# A nanobody against a DivIVA domain-containing protein

The target was a DivIVA domain-containing protein from Actinomycetes.

Target sequence: MSTGEDLATRKIPRSSTGYDRVEVDAFLARAAANLDGRGAMTSTEVRNTRFSTTSGLLGRGYQVQAVDALLDDLEQELRFRGR

Starting nanobody, numbered sequentially rather than by an antibody scheme: QVQLVESGGGLVQAGGSLRLSCAASRRPRGPYTMAWFRQAPGKEREFVAKISESGSSTTYGDSVKGRFTISRDNAEYLVYLQMDSLKPEDTAVYYCAALYNGDGSTRPEDYYYWGQGTQVTVSS

In silico complex, binder last:
């Protein structure tokens, strides 16, 4: 990924047990703004970010592997930019 | 992405012991249960043991209860399976798996990440 728009338009598969969507959405919104603007987000911050998980009765989350891959890409992009 | 790598497998005589290790490549981004599964030739993957993120809750398959012990070292992202009183029936490829849910599961289809497996062979 190379822009906040690339990040913001990424589709994330849902899963019956996965990362909490509200937490992931909030993090990705901040990350998208940081890729396009003057934000201070660093690769270390992305690496250390954790999310709550949902359990299957009432909530659905984002697929864990998809979110992990997306954040790995974000971490790599920030590192490439020296951040 | 988390990569899991098992080690410690090998050939051992019946009645002997082995200790398997599972190393994770990085800190997981959520609370996680770790588990061991095994698969003998021609059989489905069988649940062996699971351990909660804190290490305070462990569960064992009936065929290994009392002989195997699962433990973890969260500072080093390691999980162990101590296997004592080994029997020829324990011969299998042993797999480490991770599920981002602190309670875990005994079903292999619920686990998100898997290692490549390590062979354990117990001779009579």
């Amino acid at each position: 990924m190379s822009t906040g728009e690339d990040l913001a338009t990424r589709k994330i598969p849902r899963s019956s047990t996965g990362y909490d969507r509200v937490e992931v959405d909030a993090f990705l919104a901040r990350a998208a703004a940081n890729l396009d603007g003057r934000g201070a987000m660093t690769s270390t911050e992305v690496r250390n970010t954790r999310f709550s998980t949902t359990s299957g009765l009432l909530g659905r989350g984002y697929q864990v592997q998809a979110v992990d891959a997306l954040l790995d890409d974000l971490e790599q992009e920030l590192r490439f930019r020296g951040r | 992405q988390v990569q899991l790598v098992e080690s410690g497998g090998g050939l051992v005589q019946a009645g002997g012991s082995l200790r398997l290790s599972c190393a994770a490549s990085r800190r997981p981004r959520g609370p996680y249960t770790m588990a061991w599964f095994r698969q003998a030739p021609g059989k489905e993957r069988e649940f062996v043991a699971k351990i909660s993120e804190s290490g305070s809750s462990t569960t064992y398959g009936d065929s290994v209860k009392g002989r195997f012990t699962i433990s973890r070292d969260n500072a080093e992202y390691l999980v162990y399976l101590q296997m004592d009183s080994l029997k020829p029936e324990d011969t299998a490829v042993y797999y480490c798996a991770a599920l981002y849910n602190g309670d875990g599961s005994t079903r292999p289809e619920d686990y998100y990440y898997w290692g490549q497996g390590t062979q354990v062979t117990v001779s009579s």

All structures and outcomes here were computed predictions, untested by experiment.

## CDR1 and CDR3 along the target

Trial 1 changed the binder's R to L at position 26, Y to E at 112 and Y to L at 113. R26 had hydrogen-bonded to the backbone of target R47, Y112 to target T17 and Q65, and Y113 to target D68. Our model estimated that the mutations greatly diminished binding relative to the parent, meaning the best design so far. No reliable placement on the target emerged, and no single mutation could be blamed.

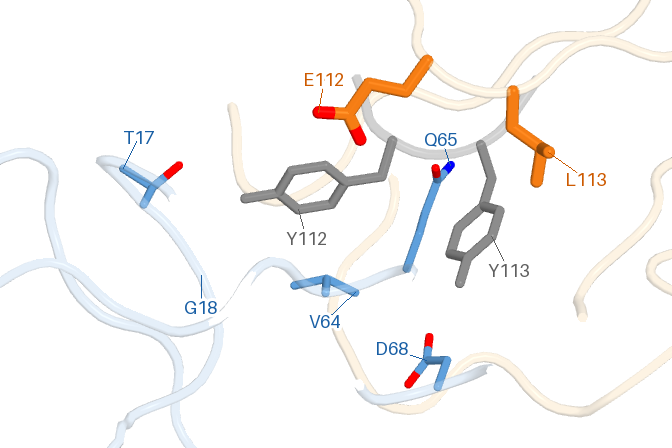
Y to E at position 112 and Y to L at 113, old side chains gray and new orange, with target T17, Q65 and D68 in blue. Throughout, dashed lines are the polar contacts of just the one model drawn; the discussion ignores those that don't recur across predictions.

Trial 2 changed only R to G at position 26, the residue bonded to the backbone of target R47. Predicted binding was down against the parent. The binder's placement became uncertain, perhaps because glycine both gave up that bond and loosened CDR1.

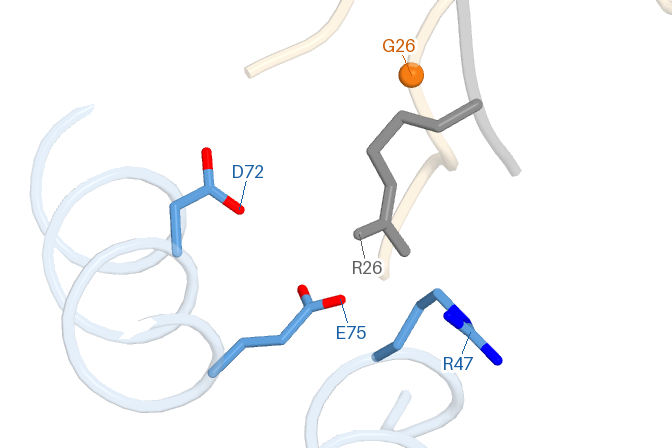
R to G at position 26, with target R47, D72 and E75.

Trial 3 changed Y to L at position 100 and Y to H at 112. Y100 had rested against target Y19 and V64, with a backbone bond to T53, while Y112 had engaged target T17, V64 and Q65. The pair was flagged for a predicted affinity gain and became the parent. Both new side chains lay against target T53 and V64, and binder R29 gained bonds to the target backbone at V46, R47 and T49, although binder Q1 and P28 lost contacts. Smaller side chains may have let the loops settle differently, but neither mutation could be credited alone.

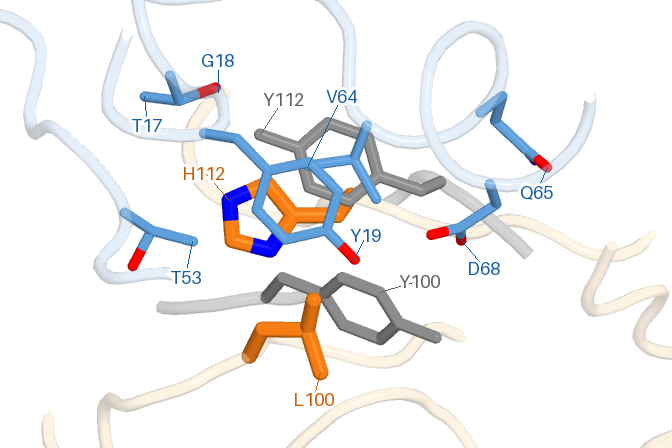
Y to L at position 100 and Y to H at 112, with target T17, Y19, T53 and V64.

Trial 4 changed H to Y at position 112 and Y to I at 113. H112 had contacted target T17, T53 and V64, while Y113 had covered target V64 and Q65 and bonded to D68. For this variant, the interface was predicted to bind far worse, with no dependable arrangement. Since the starting design had accommodated Y112, suspicion fell on the loss of the ring and hydroxyl at 113.

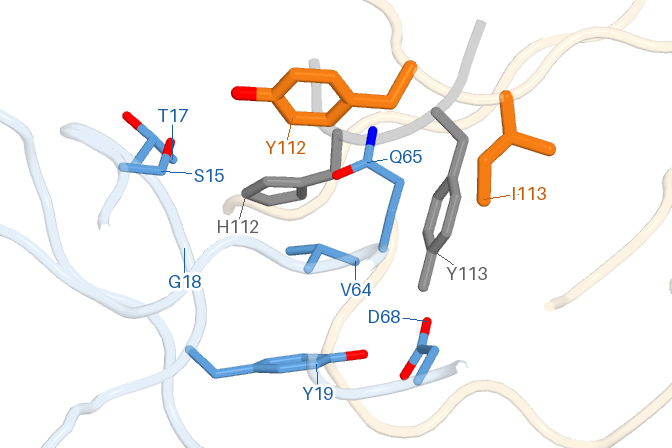
H to Y at position 112 and Y to I at 113, with target T17, V64, Q65 and D68.

Trial 5 changed R to A at position 29 and H to F at 112. R29 had formed salt bridges with target D68 and D72, leaned on L71 and bonded to the target backbone; H112 had met target T17, T53 and V64. Due to these mutations, the modelled interaction was severely undermined, and its geometry was unresolved. Alanine could not pair with the acidic helix, a plausible cause, though phenylalanine may have contributed.

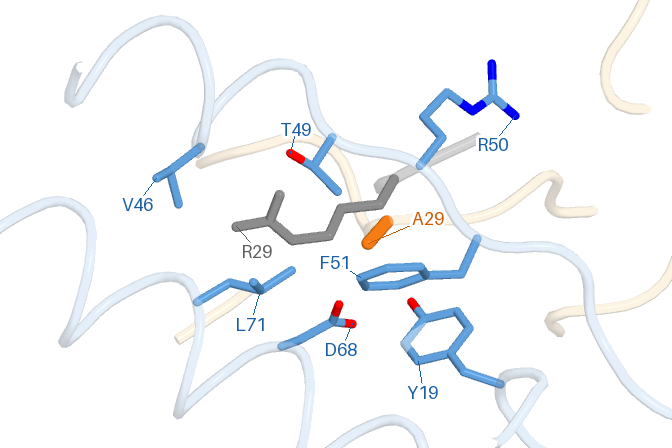
R to A at position 29, with target V46, T49, D68 and L71.

## CDR3 around target T17, Y19 and V64

Trial 6 changed D to E at position 110, which had only grazed target T17. Our model estimated that binding was essentially unchanged, so the parent stayed. Glutamate remained just as peripheral, which probably explained the tolerance, although binder L100 lost contact with target T53.

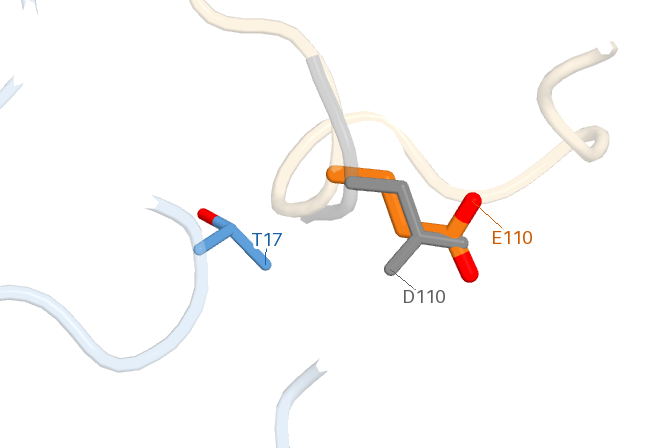
D to E at position 110, with target T17.

Trial 7 changed L to F at position 100, where leucine had touched target Y19, T53 and V64. Predicted binding was up against the parent, and the mutation was carried forward. Phenylalanine kept the contacts with target Y19 and V64, and its broad ring may have covered that hydrophobic patch better. Elsewhere, binder Q1 regained its contacts and R27 met target R50, while binder R29 lost its recently gained backbone bonds.

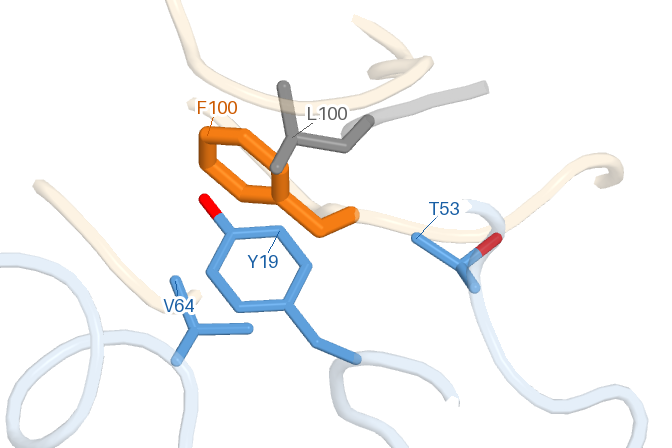
L to F at position 100, with target Y19, T53 and V64.

Trial 8 changed R to Q at position 27, H to L at 112 and Y to L at 113. R27 had lain against the similarly charged target R50, while H112 had hydrogen-bonded to target T17 and Q65, and Y113 to target D68. The set was flagged for a large predicted affinity loss and could not be placed with confidence. Any relief of repulsion was apparently outweighed, perhaps because leucine side chains cannot form hydrogen bonds.

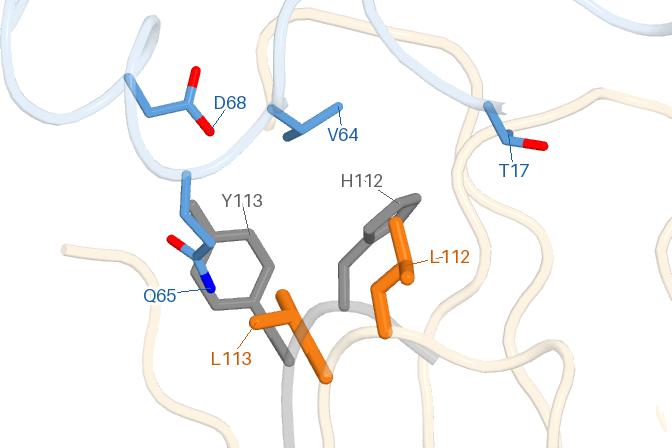
H to L at position 112 and Y to L at 113, with target T17, V64, Q65 and D68.

Trial 9 changed F to L at position 100 and N to G at 101. F100 had covered target Y19 and V64, and N101 had brushed target T17 and T53. This variant was predicted to bind about as well as the parent and was not kept. Leucine held the same patch, binder G30 gained a backbone bond to target R50, and binder P31 left target T53. Because phenylalanine had outperformed leucine earlier, glycine may have offset the reversal.

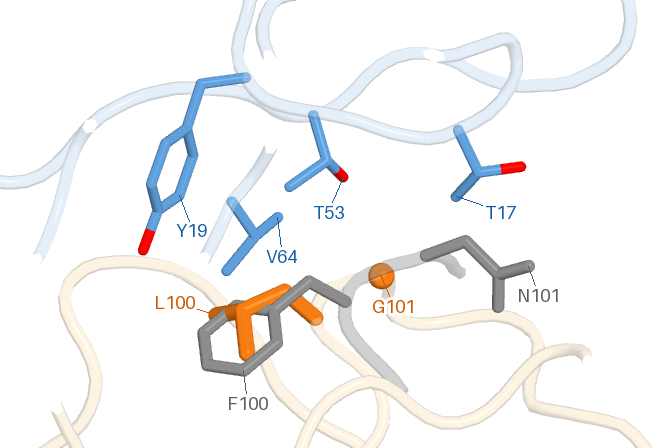
F to L at position 100 and N to G at 101, with target T17, Y19, T53 and V64.

## The loops facing the target's acidic helix and nearby strands

Trial 10 changed R to F at position 29, G to R at 102 and Y to F at 113. R29 had paired with target D68, D72 and E75, G102 had lacked a lasting partner, and Y113 had bonded to target D68. Due to these mutations, the predicted interaction was badly weakened, leaving no trustworthy pose. Removing both a positive charge and a hydroxyl probably left target D68 poorly satisfied.

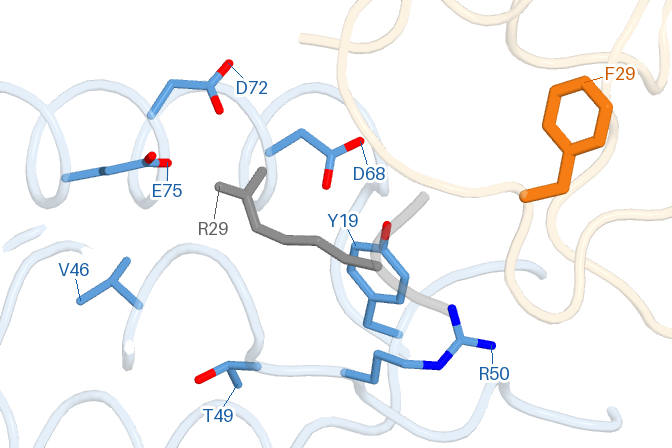
R to F at position 29, overlaid on the parent's pose, with target D68, D72 and E75.

Trial 11 changed R to K at position 29, N to L at 101 and Y to P at 113. R29 and Y113 had shared target D68, while N101 had skimmed target T17 and T53. Our model estimated that binding fell sharply, and it found no convincing fit. Keeping the charge at 29 was not enough in this combination: lysine lacks arginine's branched bonding group, and proline may have distorted CDR3.

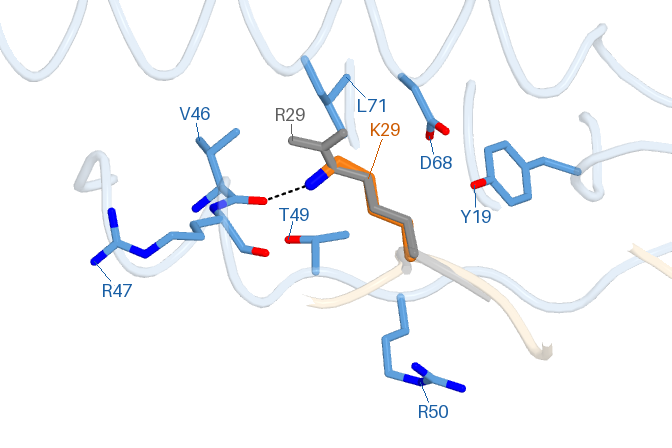
R to K at position 29, with target Y19, D68 and L71.

Trial 12 changed R to W at position 26, G to F at 30 and Y to L at 113. R26 had engaged target R47 and D72, G30 had lightly touched target Y19, R50 and F51, and Y113 had met target V64, Q65 and D68. Expected binding was far down against the parent, with the complex poorly defined. Crowding in CDR1 and lost polar contacts were both plausible causes.

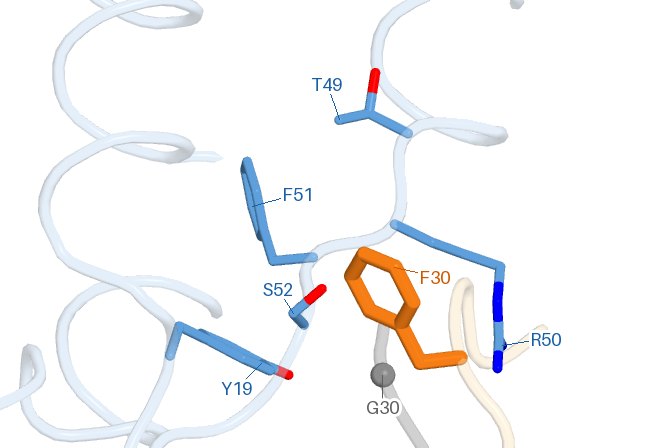
G to F at position 30, overlaid on the parent's pose, with target Y19, R50 and F51.

Trial 13 changed L to F at position 99, F to L at 100 and N to G at 101. L99 had made no consistent contact, F100 had covered target Y19 and V64, and N101 had grazed target T17 and T53. The set was flagged for a predicted affinity gain and became the parent. F99 now reached target T17, L100 held the hydrophobic patch, and binder G30 bonded through its backbone to target R50. Only position 99 distinguished this variant from trial 9, so the gain pointed to F99, probably through its added contact surface.

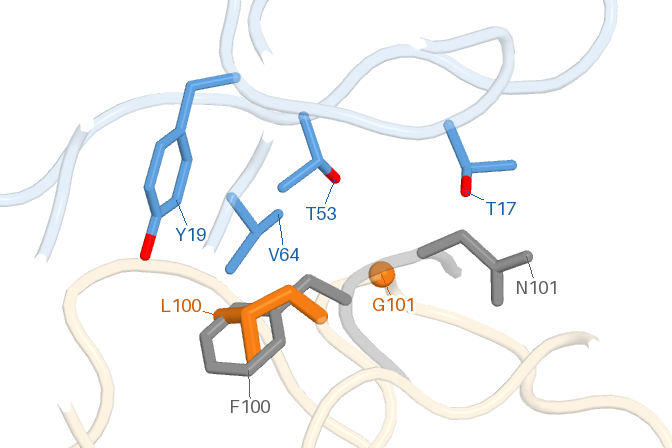
F to L at position 100 and N to G at 101, with target T17, Y19, T53 and V64.

## Around target R50 and across to CDR3

Trial 14 changed E to D at position 53, which had formed a salt bridge with target R50. For this variant, the interface was predicted to bind much the same, and the parent stayed. The shorter aspartate lost the bridge, and binder H112 lost its bond to target T17. The bridge apparently contributed little, as is common for charge pairs exposed to water.

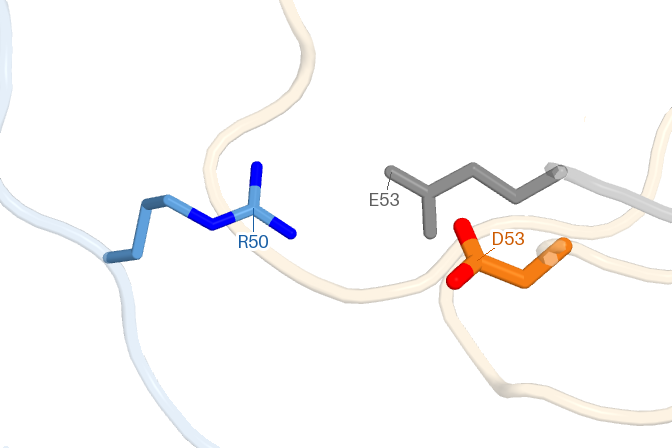
E to D at position 53, with target R50.

Trial 15 changed G to V at position 30 and F to P at 99. The G30 backbone had bonded to target R50, and F99 had rested on target T17. Due to the pair, the computed interaction was strongly undermined, and no clear binding mode remained. Valine and proline both restrict the backbone, so either could have reshaped its loop.

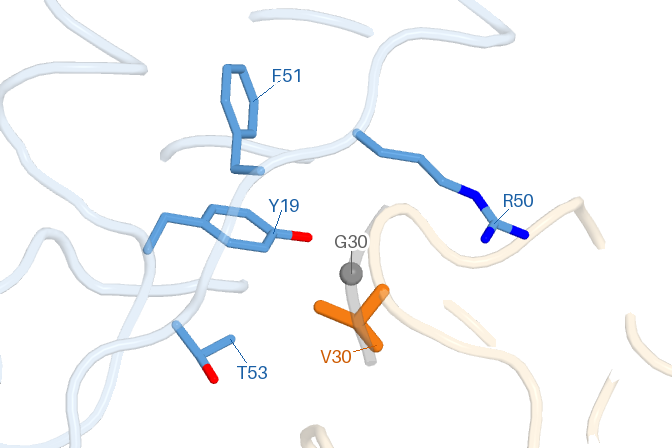
G to V at position 30, with target Y19, R50, F51 and T53.

Trial 16 changed R to W at position 26, P to S at 31 and Y to S at 113. R26 had bonded to target R47, P31 had sat against target T53, and Y113 had met target V64, Q65 and D68. Our model estimated that the mutations greatly reduced binding, leaving the orientation in doubt. The small serines probably surrendered contact surface, though their effects could not be separated from tryptophan's.

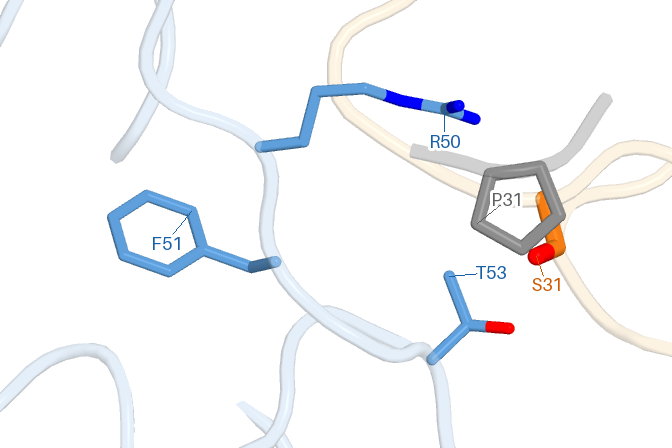
P to S at position 31, with target R50, F51 and T53.

Trial 17 changed Y to F at position 32, S to D at 52 and H to N at 112. Y32 had brushed target R50, binder S52 had lacked a regular partner, and H112 had engaged target T17, V64 and Q65. Predicted binding was down against the parent. N112 kept contact with target V64 and its backbone bond to Q65 but lost T17, and the bridge from binder E53 to target R50 disappeared. Asparagine may have filled the site less fully than histidine, although it was not tested alone.

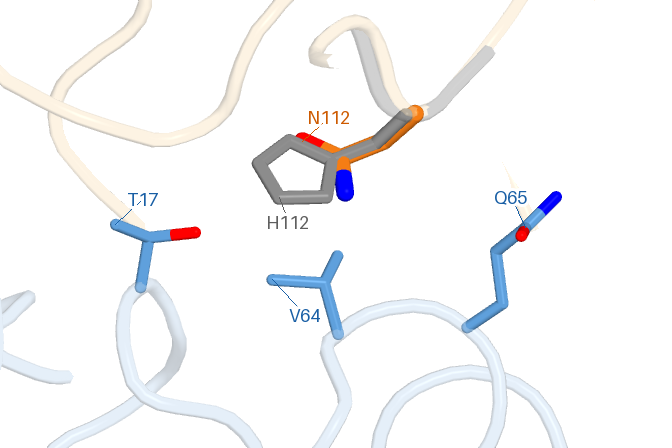
H to N at position 112, with target T17, V64 and Q65.

Trial 18 changed G to D at position 30, Y to R at 32 and G to S at 101. G30 had bonded to target R50, while Y32 and G101 had made faint contact with target R50 and T53, respectively. The set was flagged for a large predicted affinity loss and gave no credible arrangement. Aspartate may have strained CDR1, or the new arginine may have repelled target R50.

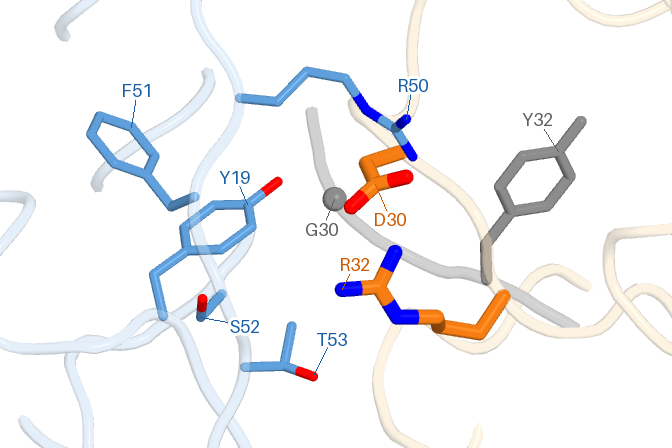
G to D at position 30 and Y to R at 32, overlaid on the parent's pose, with target Y19, R50 and T53.

Trial 19 changed R to K at position 26, G to D at 30 and E to G at 53. R26 had bonded to the backbone of target R47, and both G30 and E53 had engaged target R50. For this variant, the interface was predicted to bind far worse. K26 formed a salt bridge with target D72 and binder R29 gained contacts, but target R50 lost its bonds to binder P28, G30 and E53, with D30 merely lying against it. Dismantling that network probably cost more than the new contacts returned.

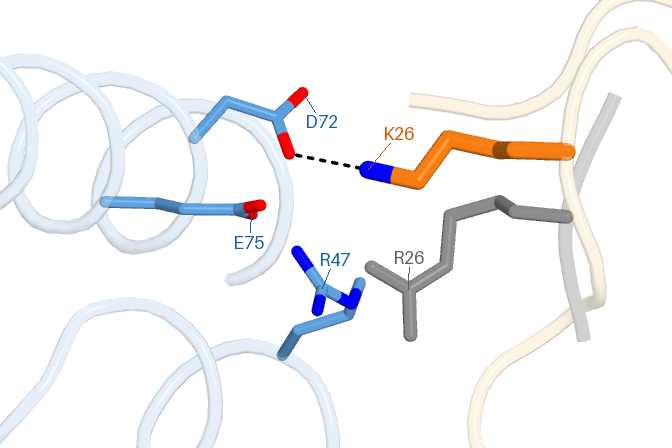
R to K at position 26, with target R47, D72 and E75.

## The whole interface

The best design came from trial 13 and was predicted to bind far better than the start, with a confidently modelled interface. It carried L to F at position 99, Y to L at 100, N to G at 101 and Y to H at 112.

Final sequence: QVQLVESGGGLVQAGGSLRLSCAASRRPRGPYTMAWFRQAPGKEREFVAKISESGSSTTYGDSVKGRFTISRDNAEYLVYLQMDSLKPEDTAVYYCAAFLGGDGSTRPEDYHYWGQGTQVTVSS

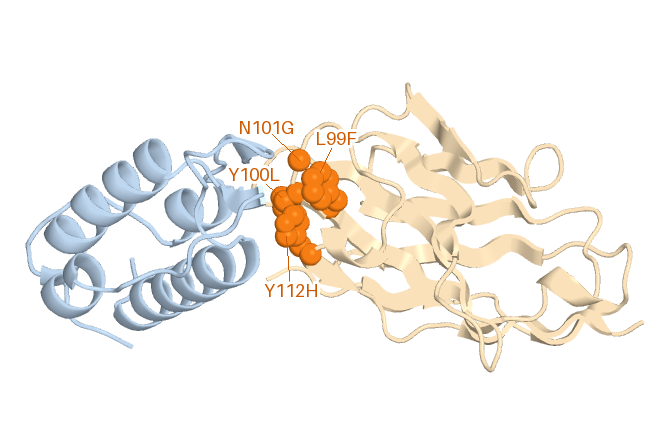
The final complex, target pale blue and binder pale orange, with side chains that differ from the start as orange spheres.

In CDR1, the predictions favored keeping arginine at position 29, where it paired with target D68 and D72 and lay against Y19 and L71. They also favored arginine at 26, bonded to the backbone of target R47, and glycine at 30. Binder P28 and G30 offered their backbones to target R50, while binder P31 met target T53.

In CDR3, they favored phenylalanine at 99 against target T17, and a hydrophobic residue at 100 over target Y19 and V64, either phenylalanine or leucine accompanied by glycine at 101. Histidine at 112 and tyrosine at 113 supplied rings against target V64 and Q65, with hydrogen bonds to T17 and D68, respectively.

Exchanging one acidic residue for the other at binder positions 53 and 110 made little predicted difference. The predictions argued against glycine at 26, and against replacing binder R29, G30 or Y113. Every variant that altered one of those three fared far worse, although each also carried other mutations.